Biochemist: A loop tryptophan stands out at this site on the target, pyridoxamine 5'-phosphate oxidase from Chloroflexota. The binder is a nanobody, numbered sequentially rather than by an antibody scheme.

The target is: MPRLERPHFDPSYGITGEPEGASWPATEAKLAASRNYWVATTRRDGAPHAKPVWGLWRDGALWFGCAANSVTGRNLARDPRIAVHLESGDDTVILEGRVQVIAPTPELVLAYNRKYAQPDDQEAEGAAWYRFAPSVALTWLESDFLKTAARWVFN

The starting nanobody is: QVQLQESGGGLVQAGGSLRLSCAASGNLRSFSAVGWYRQAPGKEREFVAGISRKGKIKYADSVKGRFTISRDNAKNTVYLQMNSLKPEDTAVYYCAVRLLDEDGPSPFKYYWGQGTQVTVSS

Co-folded model of the target and the binder:
Amino acid sequence: MPRLERPHFDPSYGITGEPEGASWPATEAKLAASRNYWVATTRRDGAPHAKPVWGLWRDGALWFGCAANSVTGRNLARDPRIAVHLESGDDTVILEGRVQVIAPTPELVLAYNRKYAQPDDQEAEGAAWYRFAPSVALTWLESDFLKTAARWVFN
Amino acid sequence: QVQLQESGGGLVQAGGSLRLSCAASGNLRSFSAVGWYRQAPGKEREFVAGISRKGKIKYADSVKGRFTISRDNAKNTVYLQMNSLKPEDTAVYYCAVRLLDEDGPSPFKYYWGQGTQVTVSS
Repeated sequence: MPRLERPHFDPSYGITGEPEGASWPATEAKLAASRNYWVATTRRDGAPHAKPVWGLWRDGALWFGCAANSVTGRNLARDPRIAVHLESGDDTVILEGRVQVIAPTPELVLAYNRKYAQPDDQEAEGAAWYRFAPSVALTWLESDFLKTAARWVFN
Repeated sequence: QVQLQESGGGLVQAGGSLRLSCAASGNLRSFSAVGWYRQAPGKEREFVAGISRKGKIKYADSVKGRFTISRDNAKNTVYLQMNSLKPEDTAVYYCAVRLLDEDGPSPFKYYWGQGTQVTVSS
């Protein structure tokens, strides 16, 4: 369970009290149910790059893969820093941190493939796989932003 | 978008042969794998045979020695020669390709044909 903090707001907003209605278990349910995960990486010159990926949210981490020679693959090989966000800007989940390059277990690959109704195939020539356990997450409901906005800190 | 069309299915007596073809709209050299899967009624789709981009061939144990997968890159076509057919081979056969490109969302994403029925009578 990550530590719950208040986001860093401009003091003029006058925000008081703890973020209410914020729930990490509810956020994890959104992460697990999501089909697409938008990943942001940095190019060699520092420019941003973003694309959607498939992924499996499990054990406090996002597990995903891509072609090793893709822009995303080359970016992460050089600089493992990543931001990941879900589809909605109205019901928002943003994760920040670093990826770890991994070789997924056969069980993890099977679960990943079943999520996307793909064959139980373990061979992915030319792929790179990552485990992403966030260091920070940001969550909010736009319709109730001041009460729900939360910063989640992981260790 | 990748499109795949299977042909060559049909009804055959046990011990007979069929040759399935799969025509692809994309360049076969662009795919990291091509292969055949099958699904019998009430069962999950299962792997039959596949060829990697480097030419590594794999078969399901149930078809080894009876089925042969091949491809013709010039015709963008994948073949499955099925010999010594058994009633247990009755299924819809699907051609599938795996695309591992720069913009793909997953190293395991497959694109599928419509399927062709193979029925093996006893």

How do they meet?

Structural biologist: That tryptophan, target W54, lies against P105, S106 and K109 of the binder's CDR3. The same CDR, helped by CDR2 and the framework, also meets an acidic target loop spanning Q118 to G126. All structures and effects here come from computation, not experiment.

Biochemist: Is binding gained or reduced with K54Y in the binder?

Structural biologist: Neither; it's predicted to be about the same. Lysine and tyrosine at this CDR2 position both rest against target E125, so the positive charge seems dispensable. The starting design remains the parent sequence.

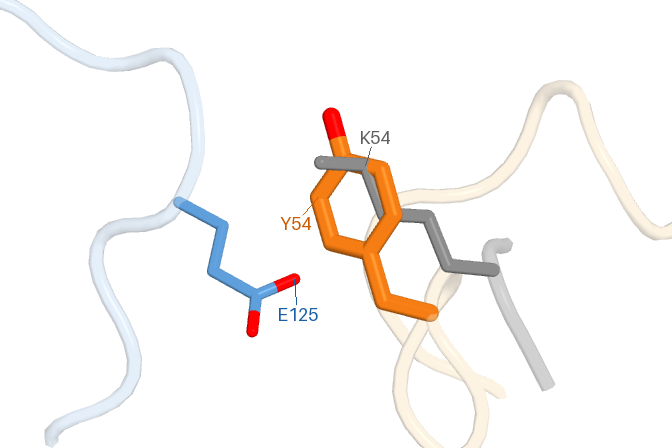
Binder K54Y beside target E125, with the old side chain gray, the new one orange and the target blue. Each close-up shows one of several predicted models, with close polar atoms joined by dashes; only those that persist from model to model count as bonds in the text.

Biochemist: What would you expect P105V/F108V to do to binding?

Structural biologist: Probably weaken it greatly. In the parent sequence, P105 lies against target W54 and shares a backbone hydrogen bond with it, while F108 contacts target Y112, A124 and W129. The variant has no reliable placement. Valines may lack proline's rigidity and phenylalanine's reach, but their effects can't be separated.

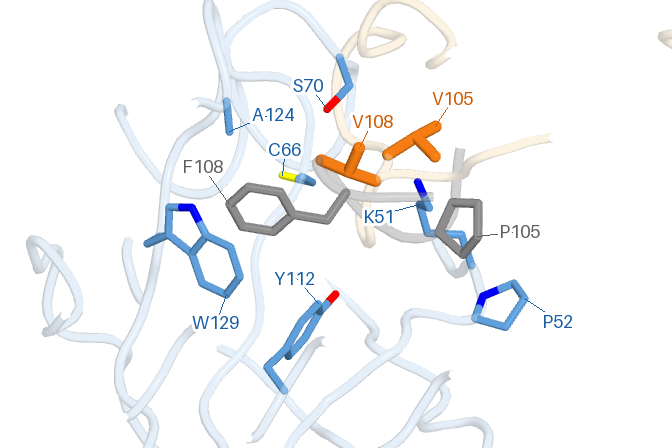
P105V/F108V overlaid on the parent pose, near target K51, P52, Y112 and W129.

Biochemist: Is binding preserved in the L100Y/D103N variant?

Structural biologist: No, it's predicted to be reduced. In CDR3, L100 sits against target G126, and D103 grazes target K51. The new arrangement is uncertain, so crowding by tyrosine and loss of a charge near that lysine are only possibilities.

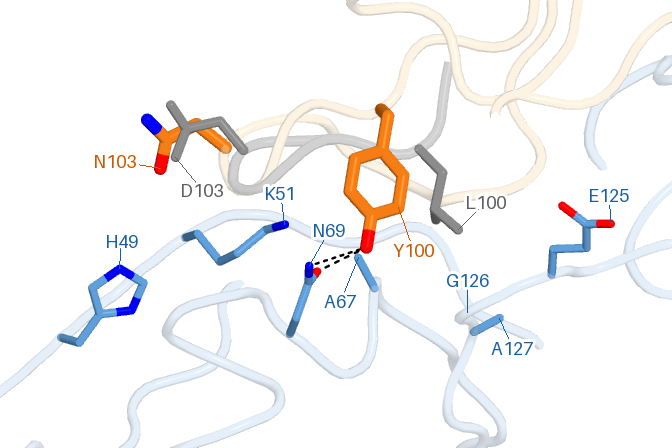
L100Y/D103N with target H49, K51, A67 and G126.

Biochemist: Evaluate the effect of K109Y on affinity.

Structural biologist: Predicted affinity decreases sharply. Binder K109 lies along target W54, and with tyrosine no convincing bound arrangement emerges. A flexible, positively charged side chain may suit that indole's surroundings better than a rigid ring.

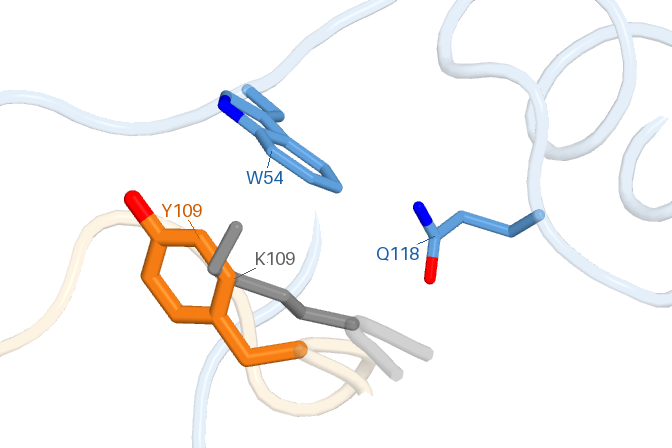
K109Y with target W54 and Q118.

Biochemist: What is the expected affinity change for D101P/S106T?

Structural biologist: A decrease. In CDR3, D101 only brushes target A67, while S106 contacts target W54 and hydrogen-bonds to target Y112. The variant's contacts are unresolved. Proline restricts the backbone and threonine adds a branch, either of which could disturb the loop.

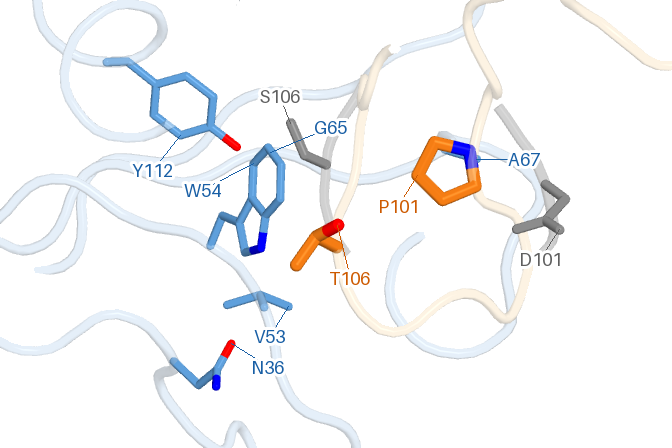
D101P/S106T overlaid on the parent pose, near target W54, A67 and Y112.

Biochemist: Is binding gained or reduced with L100W/D101I?

Structural biologist: Greatly reduced, by prediction. The original residues lie by target G126 and A67, and the variant can't be placed with confidence. Such small target residues bring the backbone close, perhaps leaving little room for an indole next to a branched isoleucine.

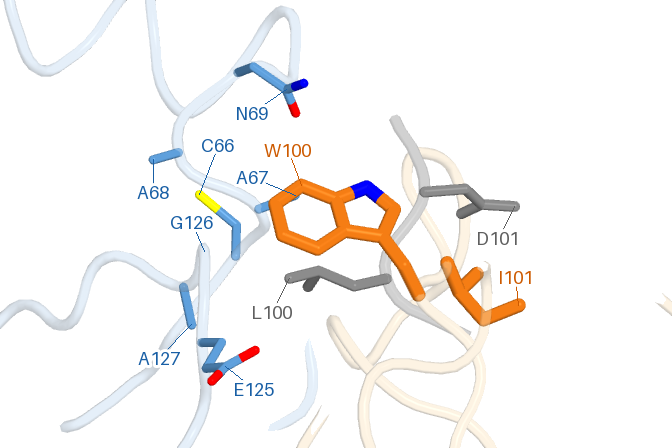
L100W/D101I with target C66, A67, G126 and A127.

Biochemist: What should R98F/K109I do to binding, if anything?

Structural biologist: Probably weaken it. R98 in CDR3 forms a salt bridge with target D121 and a hydrogen bond to the backbone of target E123, while binder K109 meets target W54. The new pose is unreliable, but phenylalanine can supply neither polar interaction, and removing positive charges plausibly hurts near an acidic loop.

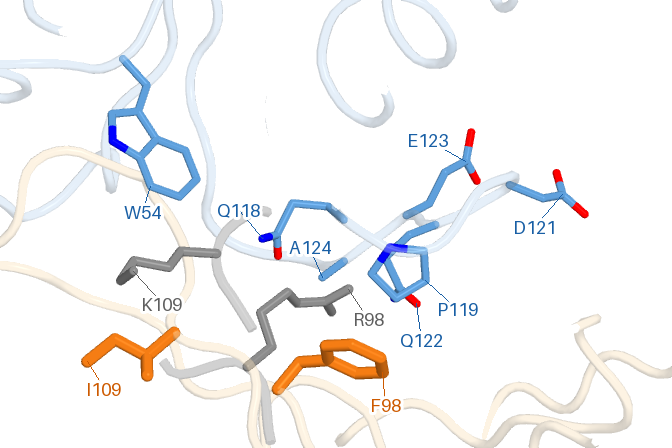
R98F/K109I with target W54, D121 and E123.

Biochemist: Does E102H/P105Y preserve binding?

Structural biologist: No, modelled binding is reduced. In CDR3, E102 rests on target S70 and P105 on target W54, and no dependable picture replaces those contacts. Both replacements of P105 accompany a loss, suggesting that proline shapes the loop, though neither comes alone.

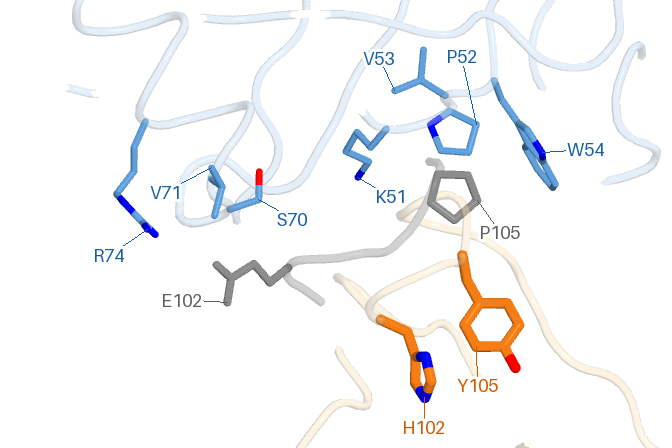
E102H/P105Y overlaid on the parent pose, near target K51, W54 and S70.

Biochemist: Evaluate K56R/R98K for its effect on affinity.

Structural biologist: Computed affinity increases. In CDR2, K56 hardly reaches target E123, whereas R56 forms a salt bridge with it. Binder K98 keeps the arginine's links to target D121 and the E123 backbone. The longer reach of R56 is a plausible explanation, although it isn't isolated. This becomes the parent sequence.

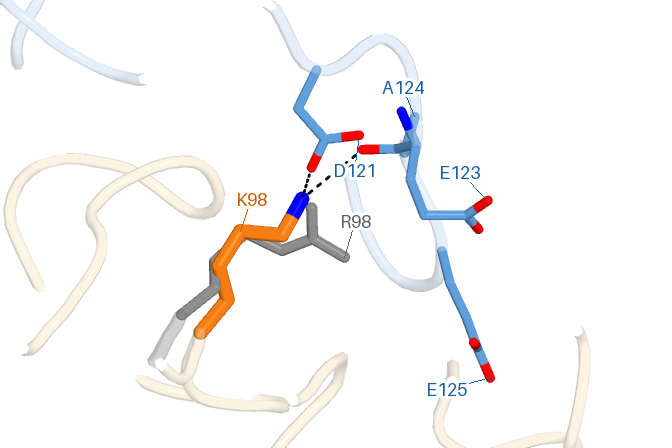
R98K with target D121, E123, A124 and E125.

Biochemist: What affinity change is expected for S30L/R53S?

Structural biologist: None to speak of. Position 30 in CDR1 makes no lasting target contact as either residue. In CDR2, S53 hydrogen-bonds to target E125, which R53 only skims, perhaps offsetting the lost charge. Neither substitution is kept.

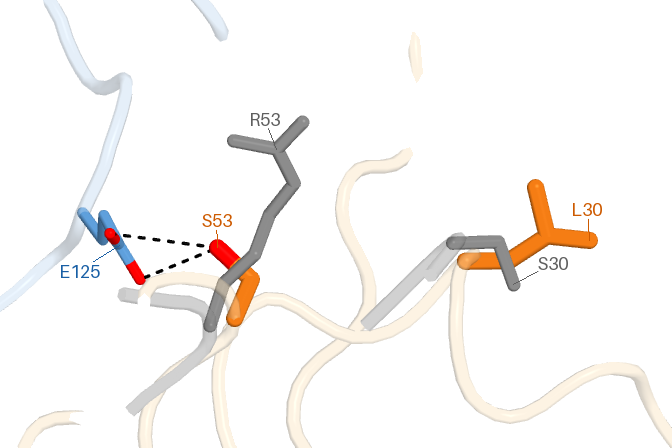
S30L/R53S with target E125.

Biochemist: Is binding gained or reduced with S52T/D103E?

Structural biologist: Gained, by a large predicted margin. In CDR2, S52 scarcely meets target E125, but T52 hydrogen-bonds to it and packs against it, as suits a hydroxyl paired with a methyl. In the current parent sequence, D103 hydrogen-bonds to target H49 and T72 and forms a salt bridge with target K51; E103 merely grazes that lysine.

Elsewhere, binder E102 gains target N69 and binder P107 gains target W129, while binder S106 and F108 lose target Y112, and F108 also leaves W129. These mixed changes don't fully explain the gain, and neither substitution can take sole credit. Both enter the parent sequence.

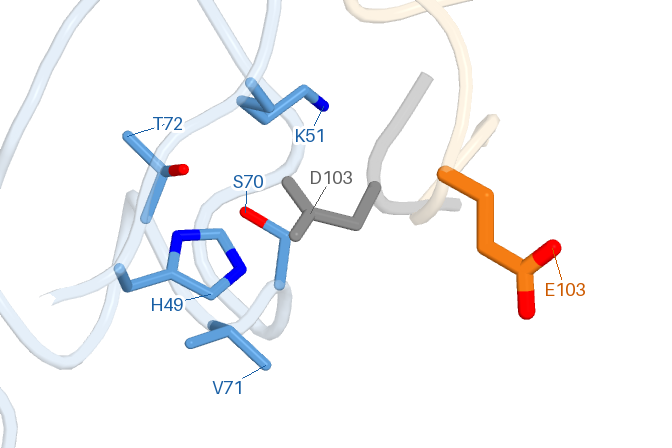
D103E with target H49, K51, S70 and T72.

Biochemist: What would you expect from P107I?

Structural biologist: Probably stronger binding. P107 in CDR3 nestles against target G65, C66, A127 and W129. Isoleucine keeps them all and reaches target Y112, so it likely fills this largely nonpolar pocket better. Binder P105 also gains target P52, and the backbones of binder I51 and R56 gain hydrogen bonds to target Q122. I107 is carried forward.

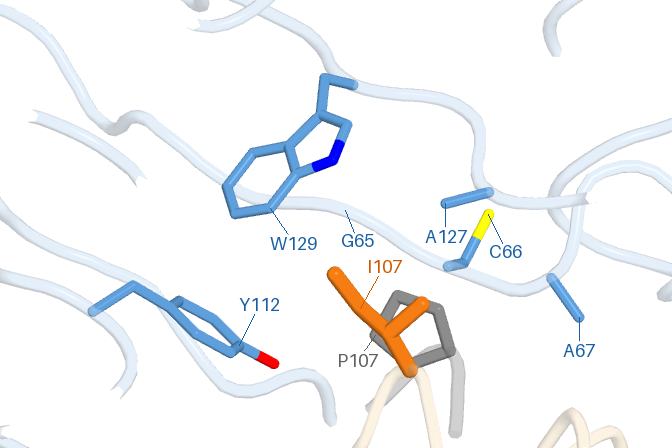
P107I with target G65, C66, Y112, A127 and W129.

Biochemist: Is binding preserved with I57V/S106W?

Structural biologist: No, it's predicted to fall. Position 57 in CDR2 brushes target Q122 either way, and binder W106 contacts target W54 as serine does. Binder E102 picks up target S70, but binder I51 loses its hydrogen bond to target Q122. The cause is unclear; either substitution might shift how the loops sit.

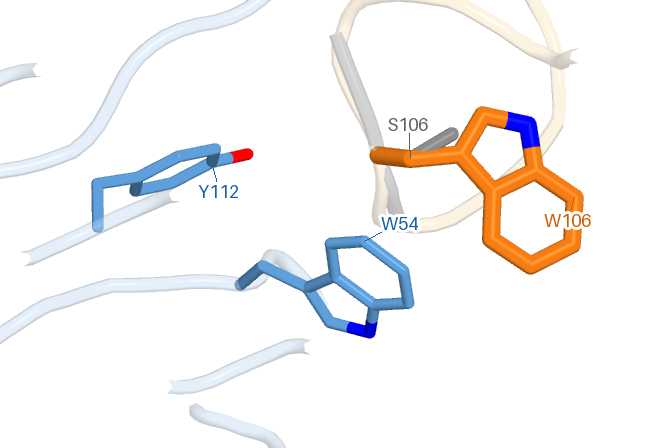
S106W with target W54 and Y112.

Biochemist: Evaluate the effect of G104L/F108Q on affinity.

Structural biologist: Modelled affinity decreases steeply. Binder L104 retains glycine's backbone hydrogen bond to target K51. Binder F108 now packs against target A124 and A127, whereas Q108 only skims target D121 and A124. Framework F47 also loses target Q122, though binder E102 gains target K51 and S70. Lost aromatic packing is a likely contributor, but replacing glycine could also strain the loop.

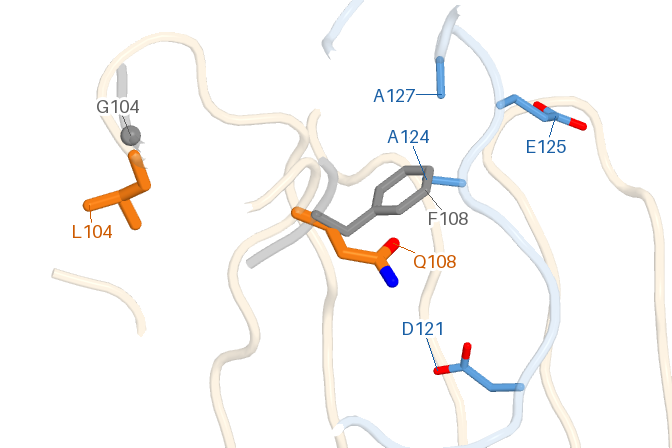
G104L/F108Q with target D121, A124 and A127.

Biochemist: What is the expected affinity change for G50Q?

Structural biologist: A decrease. G50 in CDR2 makes only glancing contact with target Q122. Glutamine adds a hydrogen bond to the backbone of target E123, but Q122 loses its hydrogen bonds with binder I51 and R56 and its packing with binder T52. Glycine apparently leaves room for the target loop to settle.

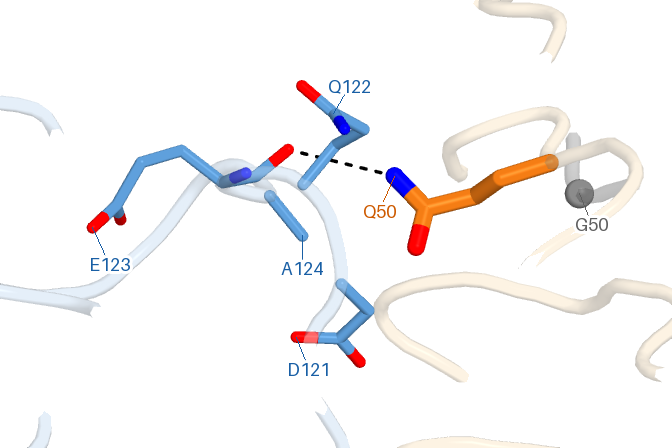
G50Q with target D121, Q122, E123 and A124.

Biochemist: Is binding gained or reduced with R56K/I107P?

Structural biologist: Reduced, in the prediction. Binder K56 keeps the backbone hydrogen bond to target Q122, but lacks arginine's current hydrogen bond to the target E123 backbone and salt bridge with target E125. Binder P107 loses target Y112, and binder I51, P105 and Y110 also shed contacts. This agrees with the earlier preference for isoleucine, though arginine's share remains unknown.

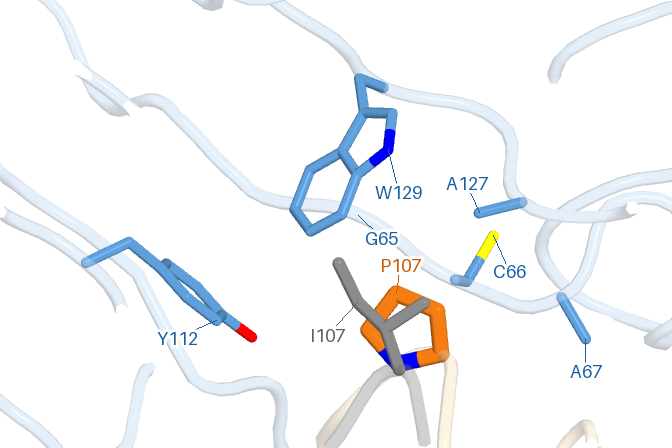
I107P with target G65, C66, Y112 and W129.

Biochemist: What would S106R/F108L be expected to do to binding?

Structural biologist: Probably weaken it greatly. Binder R106 still meets target W54, while binder L108 keeps target A124 but loses A127. CDR2 rearranges too, giving up contacts with target Q122 while gaining a hydrogen bond to target E125 and a salt bridge with E123. Leucine may cover too little surface, or arginine may be too bulky.

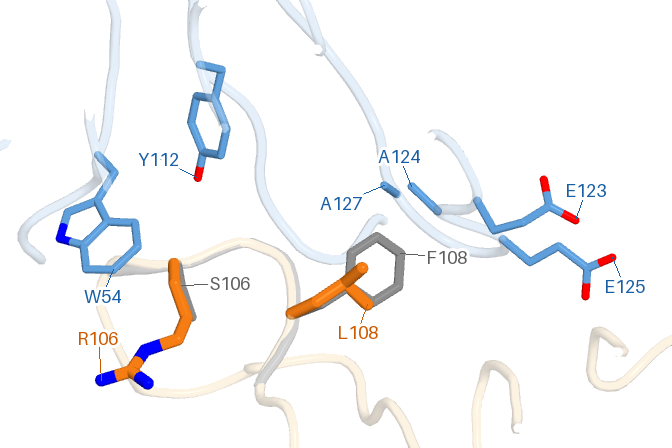
S106R/F108L with target W54, Y112, A124 and A127.

Biochemist: Which design comes out best overall?

Structural biologist: The one carrying S52T/K56R/R98K/D103E/P107I. It is predicted to bind far better than the starting nanobody, with a confidently modelled interface.

Its sequence is: QVQLQESGGGLVQAGGSLRLSCAASGNLRSFSAVGWYRQAPGKEREFVAGITRKGRIKYADSVKGRFTISRDNAKNTVYLQMNSLKPEDTAVYYCAVKLLDEEGPSIFKYYWGQGTQVTVSS

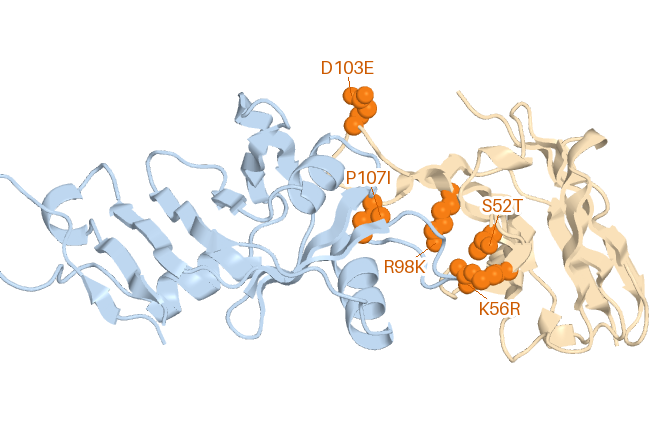
The final complex, with the target pale blue, the binder pale orange and side chains that differ from the start as orange spheres.

Biochemist: So what does this target want from a binder?

Structural biologist: At the acidic loop, the predictions favor positive charges and hydrogen bonds: binder K98 against target D121, and binder R56 and T52 against target E125. Binder G50 seems to leave space for target Q122 to reach the CDR2 backbone, while the binder's aromatic Y37, F47, Y110 and W112 line the target stretch from Q118 to Q122.

In CDR3, they favor closely fitted nonpolar side chains: I107 in the pocket by target Y112 and W129, F108 over target A124 and A127, L100 by target G126, and P105 with a small S106 at target W54. The evidence is clearest for I107, since the others change only in pairs.

They disfavor glutamine at binder position 50 and tyrosine at 109, even though K109 makes no steady contact in the final complex. Variants that enlarge binder residues 100 or 106, or replace P105 or F108, also fare worse. An added hydrogen bond appears to be a poor trade when it displaces the contacts around it.